# A helical minibinder against bacterial acetyl-CoA synthetase

The starting design is a helical protein of 63 residues, modelled against a bacterial acetyl-CoA synthetase, possibly a single domain of the enzyme.

Target sequence: MELYGIKTLEFWSKHDLSGVVFPAAVKVDSDKVLHKTDKQGLILGIKNRAELDEAIQKIEGNFSGENFIVQPMQKIQTEIIIGIKKDDIFGPIVVFGLGGIYTEVFKMVDFLVPPASLEEIKSKLKESKLRFLFEETRGQKPYGLEETAEILHGISVLAQEISEIKELDINPLLVYNDGRSGVAIDVKIII

Starting design: RELTLEELFELLAKRFEERVENSDLSEETRKEIYEIMEEFRKNGPSSLNVVLELAKLRAKYFH

Co-folded model of the target and the binder:
């Protein structure tokens, strides 16, 4: 059903770039390369065909002989992570970021220190490394800022209410561009 | 140790109930809180959203 937007993932390759939906990402299509990590193996936020062509040239120049894929960045849902961790200076903190390789390889992560109001959290999200998720693009719906902020607010309250929490990890939280509340797929809690 | 969401809900719920029982809240307010908590239990305490709503409810009354 269209509501989940995950029935099929659209990918384009060098053999057929017709129909690419923007904004888009280009990445090296090789298990070997991503594990050895050159940060230039992934280019995000490609807004049009001219930028796509430039991104492809950069990928091909840096990773000669490897394939690449092009993916749309405008899906009905996207994945983020949220966590509670203990910090030596601030005590409990709430960490949030892009899911998957964006967290592990590219450090697309930010944090806030409870207590934080809903308005402070919305401001933090709009200034964060995740801000592009919540920005309106031409003809494209942003992902839910309010819905994401509500979950972060609840997590920040929880971090203060249960001081015994050593670690909490939501990975992934699905965030939508159609008004739905976020959905936690997996939650790990250590006390 | 590792907790499930349901175990986290029950930990939070028990602490909230203890605070309610030791508080100066009216009997009417206590009944309202217990009714809301029972509704949370029916709606699946293994849901992150339900756990977060419980935490926010507690914070509303006990800062």
């Amino acid at each position: 059903m269209e509501l989940y937007g995950i029935k099929t993932l659209e990918f384009w390759s060098k053999h057929d770039l017709s129909g690419v939906v923007f904004p888009a990402a280009v990445k090296v299509d090789s298990d070997k390369v991503l594990h050895k990590t050159d940060k230039q193996g992934l280019i995000l936020g490609i807004k049009n065909r001219a930028e796509l062509d430039e991104a492809i040239q950069k990928i091909e120049g840096n990773f000669s002989g490897e394939n690449f894929i092009v993916q749309p960045m405008q899906k009905i849902q996207t994945e983020i992570i949220i966590g509670i961790k203990k910090d030596d200076i601030f005590g409990p903190i709430v960490v949030f970021g892009l899911g998957g390789i964006y967290t592990e390889v590219f450090k697309m992560v930010d944090f806030l220190v409870p207590p934080a109001s809903l308005e402070e959290i919305k401001s933090k999200l709009k200034e964060s490394k995740l801000r592009f998720l919540f920005e309106e693009t031409r003809g494209q719906k942003p992902y839910g800022l309010e819905e994401t902020a509500e979950i972060l607010h609840g997590i920040s309250v929880l971090a203060q209410e249960i001081s015994e929490i050593k670690e909490l990890d939501i990975n992934p939280l699905l965030v939508y561009n159609d008004g739905r509340s976020g959905v936690a797929i997996d939650v790990k809690i250590i006390i | 140790r590792e907790l499930t969401l349901e175990e986290l809900f029950e930990l939070l719920a028990k602490r909230f109930e203890e605070r309610v029982e030791n508080s100066d809240l009216s009997e009417e307010t206590r009944k309202e809180i217990y009714e809301i908590m029972e509704e949370f239990r029916k709606n699946g305490p293994s849901s992150l959203n339900v756990v977060l709503e419980l935490a926010k409810l507690r914070a509303k009354y006990f800062h």

The binder's N-terminal loop runs along the target's last strand, its R1 and L3 forming backbone hydrogen bonds with the target's I191 and I189. Helix 1 lays L5, L8, L11 and L12 across the target's V187, I189, L158 and I162. From helix 3, L48 reaches the target's I170 and A184, while L52 rests on a target helix at I151, G154, I155 and L158. The binder's R15, K56 and R58 form salt bridges with the target's E164, E150 and E161, respectively.

All structures and outcomes here are computed, with binding inferred from models of the complex rather than measured. Each design is built on, and compared with, the best so far, called the incumbent.

## R1W

R1W scores level with the starting design, which remains the incumbent. Tryptophan keeps the backbone hydrogen bond to the target's I191 but loses arginine's packing against it, suggesting that the main chain matters more here.

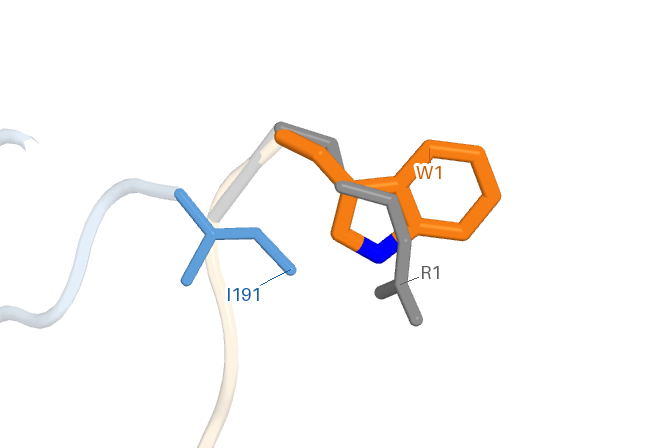
R1W beside the target's I191, with the old side chain gray, the new one orange and target residues blue. Here and below, any dashes link polar atoms that lie close in one sampled model; the text follows the consensus of the predictions, so the two can differ.

## L12S and L52Y

Combining L12S with L52Y gives a far poorer predicted binder. Serine exchanges a nonpolar contact with the target's I162 for a hydrogen bond to E161. Tyrosine leaves the patch formed by the target's I151, G154, I155 and L158 and lies against E150. Both helices give up hydrophobic contact, so either mutation could be responsible.

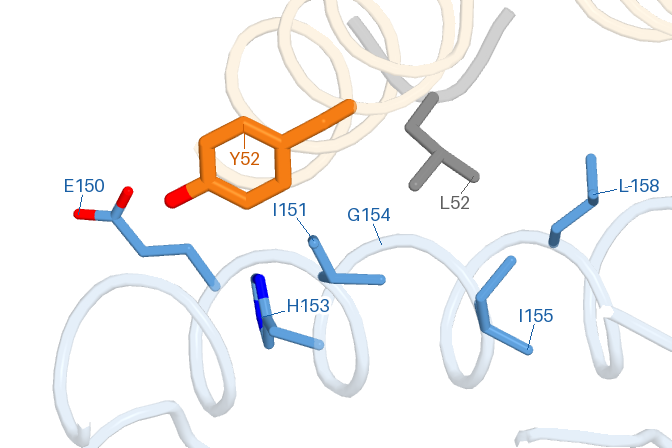
L52Y with the target's E150, I151, G154, I155 and L158.

## L52V

L52V scores below the incumbent. Leucine rests firmly on the target helix, whereas valine only grazes E150, G154 and I155. Glycine leaves a hollow on a helix surface, and valine, a carbon shorter than leucine, is probably too small to fill the space around G154.

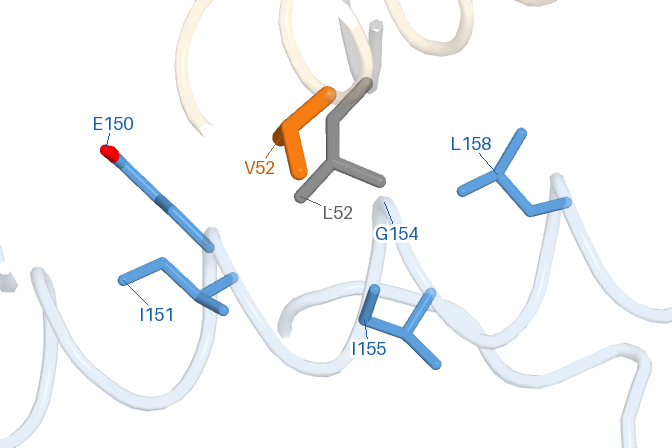
L52V with the target's I151, G154, I155 and L158.

## L12F

L12F is a better predicted binder and becomes the incumbent. Leucine meets only the target's I162, while phenylalanine spreads over V157, L158, E161 and I162. The broad ring plausibly buries nonpolar surface that leucine cannot reach.

Nearby contacts also shift. The binder's R19 gains a salt bridge to the target's E161, while K56 loses its bridge to E150 and L52 parts from L158.

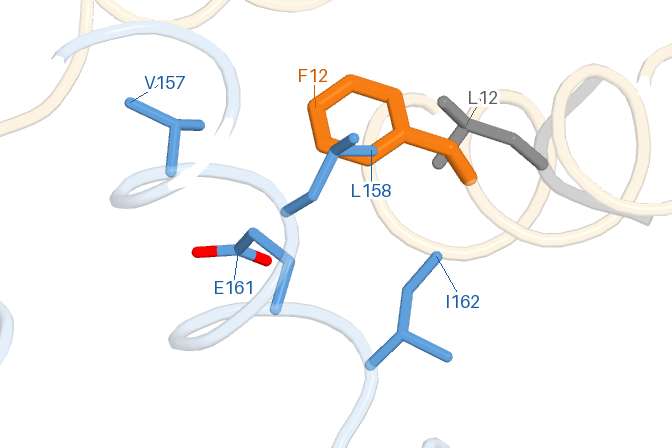
L12F with the target's V157, L158, E161 and I162.

## K56H and R58F

Together, K56H and R58F score above the L12F design, and the new incumbent carries all three mutations. Lysine only brushes the target's E150, whereas histidine lies against it and hydrogen bonds to the backbone of E150 and G154. Phenylalanine gives up arginine's salt bridge to the target's E161 and its contact with V157, but still leans on E161.

The histidine bonds offer a plausible explanation, and the binder's R19 still supplies a countercharge for E161. Neither mutation is tested alone, however, so the gain belongs to the pair.

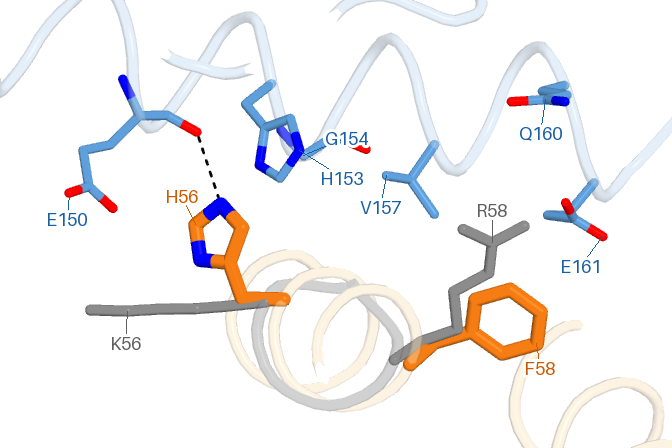
R58F and K56H with the target's E150, G154, V157 and E161.

## L3I

With L3I, predicted binding is essentially unchanged and the incumbent stays. Isoleucine preserves the backbone hydrogen bond to the target's I189 and the contacts with I189 and I191. Side chains branched at the β-carbon generally sit comfortably alongside a strand.

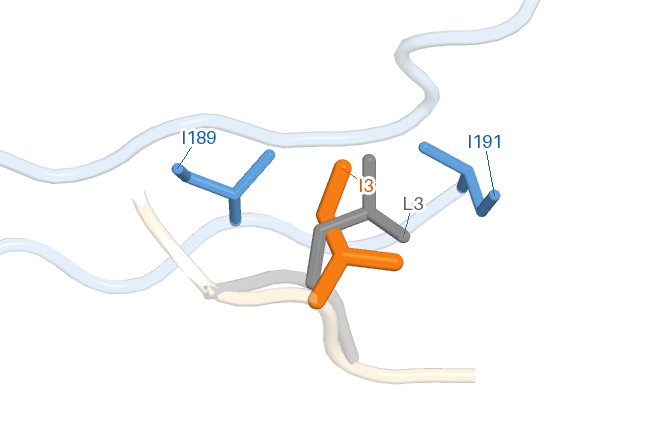
L3I with the target's I189 and I191.

## R1F

R1F scores about the same as the incumbent and is not kept. Like tryptophan, phenylalanine retains the backbone bond to the target's I191 without packing against it. An aromatic ring seems to find nothing useful at this terminus.

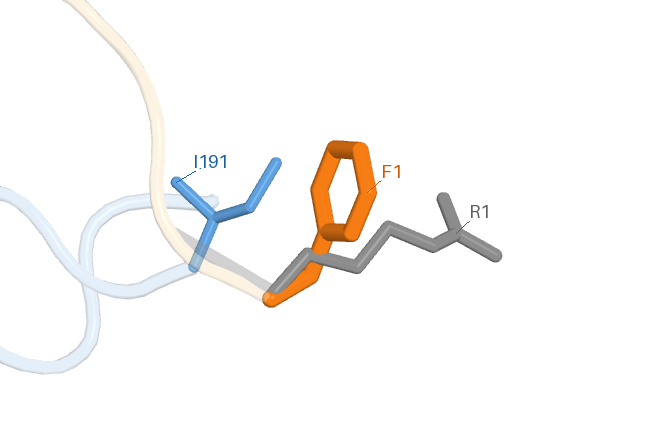
R1F beside the target's I191.

## L5F and F58Y

The design with L5F and F58Y is a poorer predicted binder. F5 meets the same target residues as leucine, V187 and I189. Y58 keeps the contact with the target's E161, adds a hydrogen bond to it and reaches V157.

Elsewhere, the binder's R19 loses its salt bridge to E161, and L48 leaves the target's A184. Tyrosine may compete with R19 for the carboxylate, but the cost could also come from L5F. An added hydrogen bond does not guarantee a better interface.

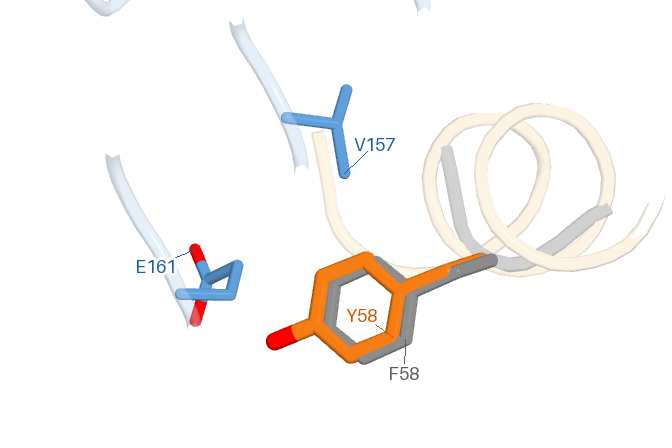
F58Y with the target's V157 and E161.

## L52E

L52E falls below the incumbent. Glutamate keeps contact with the target's I151, loses G154 and I155, and brings its negative charge close to E150. Repulsion and lost hydrophobic cover probably both contribute. Like valine and tyrosine, it fails to reproduce leucine's fit.

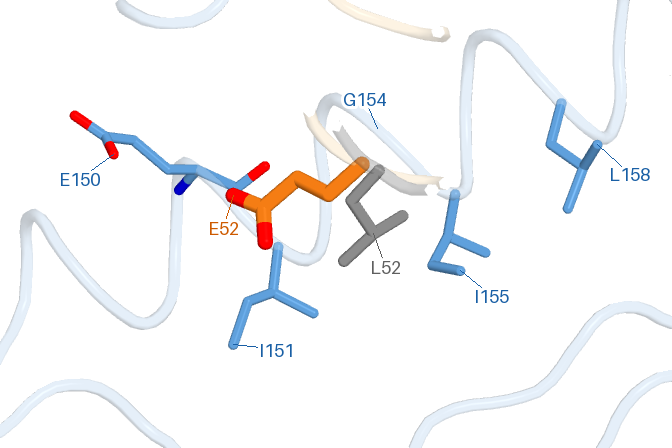
L52E with the target's E150, I151, G154 and I155.

## L3V and L5P

Pairing L3V with L5P makes little predicted difference, so the incumbent stands. Valine maintains leucine's backbone bond and its contacts with the target's I189 and I191. Proline keeps I189 but loses V187. Proline is often tolerated at the start of a helix, where its missing amide hydrogen costs little, which may apply here.

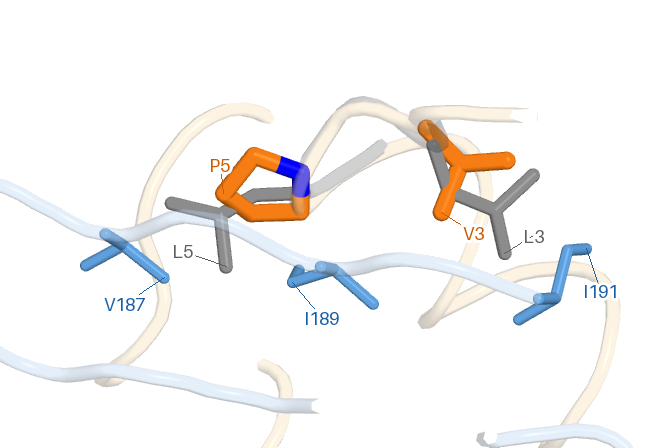
L3V and L5P with the target's V187, I189 and I191.

## F12I and A59L

With F12I and A59L, the design scores far below the incumbent. Isoleucine still touches the target's L158 and I162 but no longer E161. Leucine settles against the target's H153 and V157, which alanine only skims. The binder's L5 also loses the target's I189, and V51 loses L158.

Removing the ring is a reasonable suspect, given the earlier gain from L12F. Added bulk at position 59 could also disturb how helix 3 sits, and this design cannot separate the two.

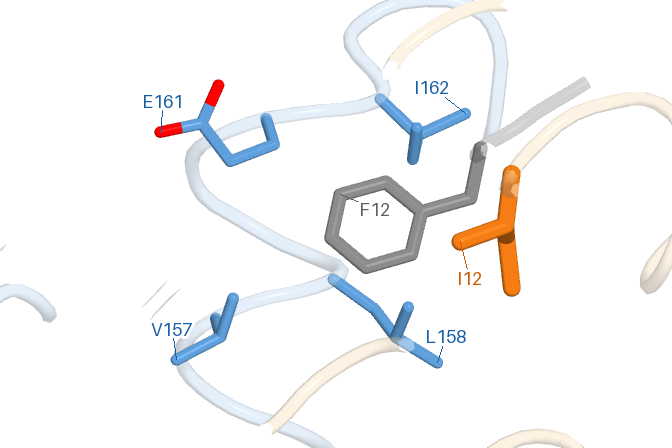
F12I with the target's V157, L158, E161 and I162.

## E18K

E18K scores on a par with the incumbent and is set aside. Neither side chain makes lasting contact with the target, which probably explains why reversing the charge has so little effect, even with acidic residues in the site.

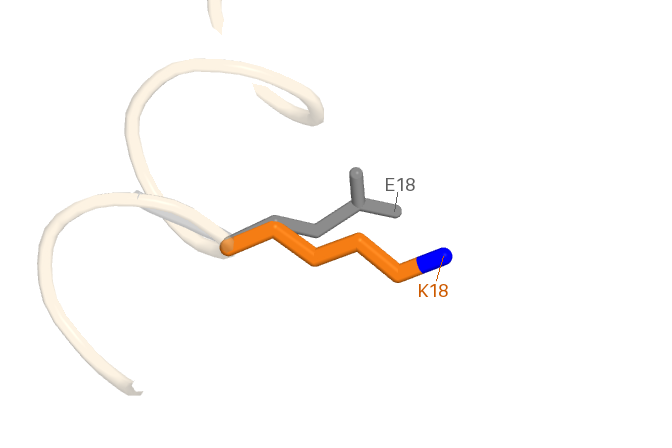
E18K, with no target residue near enough to draw.

## L8S and L48I

L8S with L48I yields a poorer predicted binder. Serine scarcely reaches the target's I189, on which leucine rests. Isoleucine holds the target's A184 and V187 but loses I170. The binder's F12 gains contact with I165 and I189, while L5 loses I189. Both mutations thin the hydrophobic cover over the target's strands, and either may account for the decline.

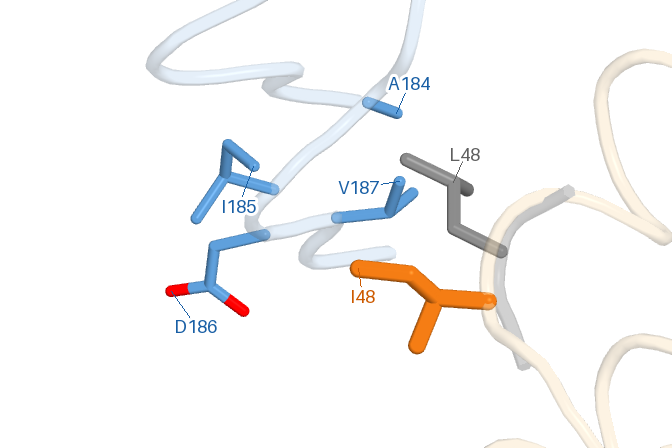
L48I near the target's A184 and V187, with the old binder superimposed on the new pose.

## L3E and F58M

The combination of L3E and F58M scores below the incumbent. Glutamate keeps the backbone bond to the target's I189 and the contact with I191, but no longer packs against I189. Methionine, like phenylalanine, leans on the target's E161. A charge beside two isoleucines is a likely liability, though losing the ring at position 58 may also matter.

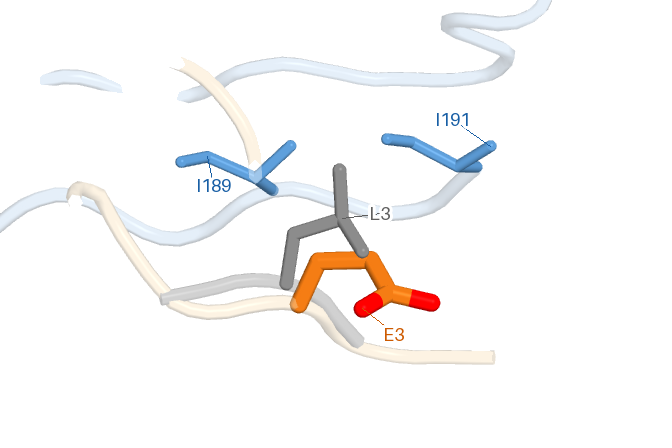
L3E with the target's I189 and I191.

## F16M

F16M is neither a better nor a poorer predicted binder, and the incumbent is retained. Neither residue engages the target consistently. Nearby, the binder's L8 gains the target's L158 and I165, R15 gains I162, and F12 loses E161, with no clear net effect.

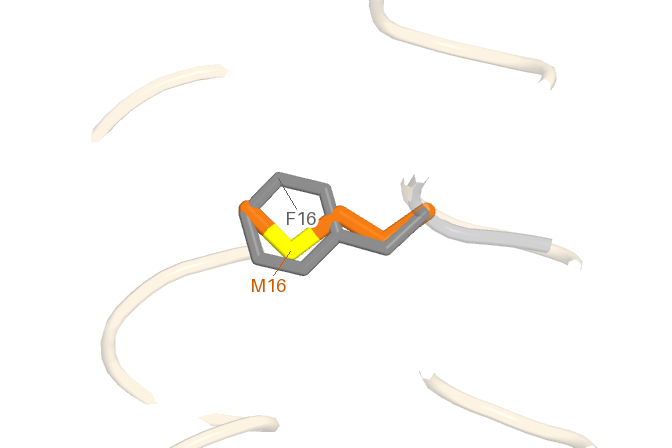
F16M, with no target residue near enough to draw.

## The resulting design

The best design overall carries L12F, K56H and R58F. It is a better predicted binder than the starting design, and its interface is modelled with confidence.

Final sequence: RELTLEELFELFAKRFEERVENSDLSEETRKEIYEIMEEFRKNGPSSLNVVLELAHLFAKYFH

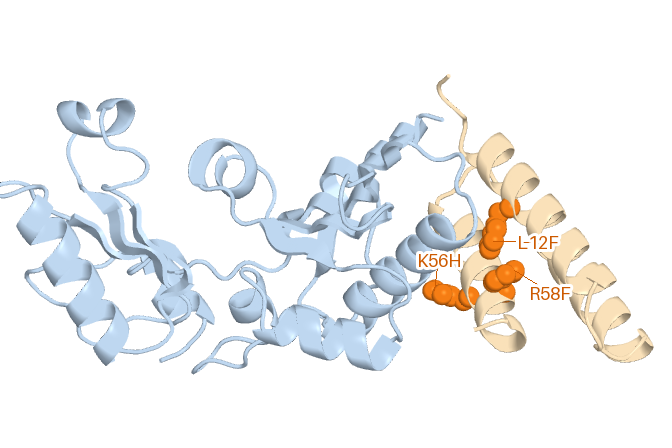
The final complex, with the target pale blue, the binder pale orange and the mutated side chains as orange spheres.

## What this target wants from a binder

The predictions favor a hydrophobic center. The clearest preferences are phenylalanine at binder position 12, over the target's L158 and I162, and leucine at 52, over I151, G154 and I155. Leucines at 8 and 48 are worth keeping against the target's strands, although they are only tested together.

Along the last strand, the models retain backbone pairing with the target's I189 and I191. Binder position 3 accepts leucine, isoleucine or valine, while positions 1, 16 and 18 tolerate the replacements tried. At the polar rim, the favored arrangement combines H56, bonded to the target helix backbone, with F58 against E161, while R15 and R19 pair with the target's E164 and E161.

The predictions argue against shortening position 52 or placing an acid there, beside the target's E150. More tentatively, because the evidence comes from paired mutations, they discourage polar residues at binder positions 3, 8 and 12, tyrosine at 52 or 58, and added bulk at 5 or 59.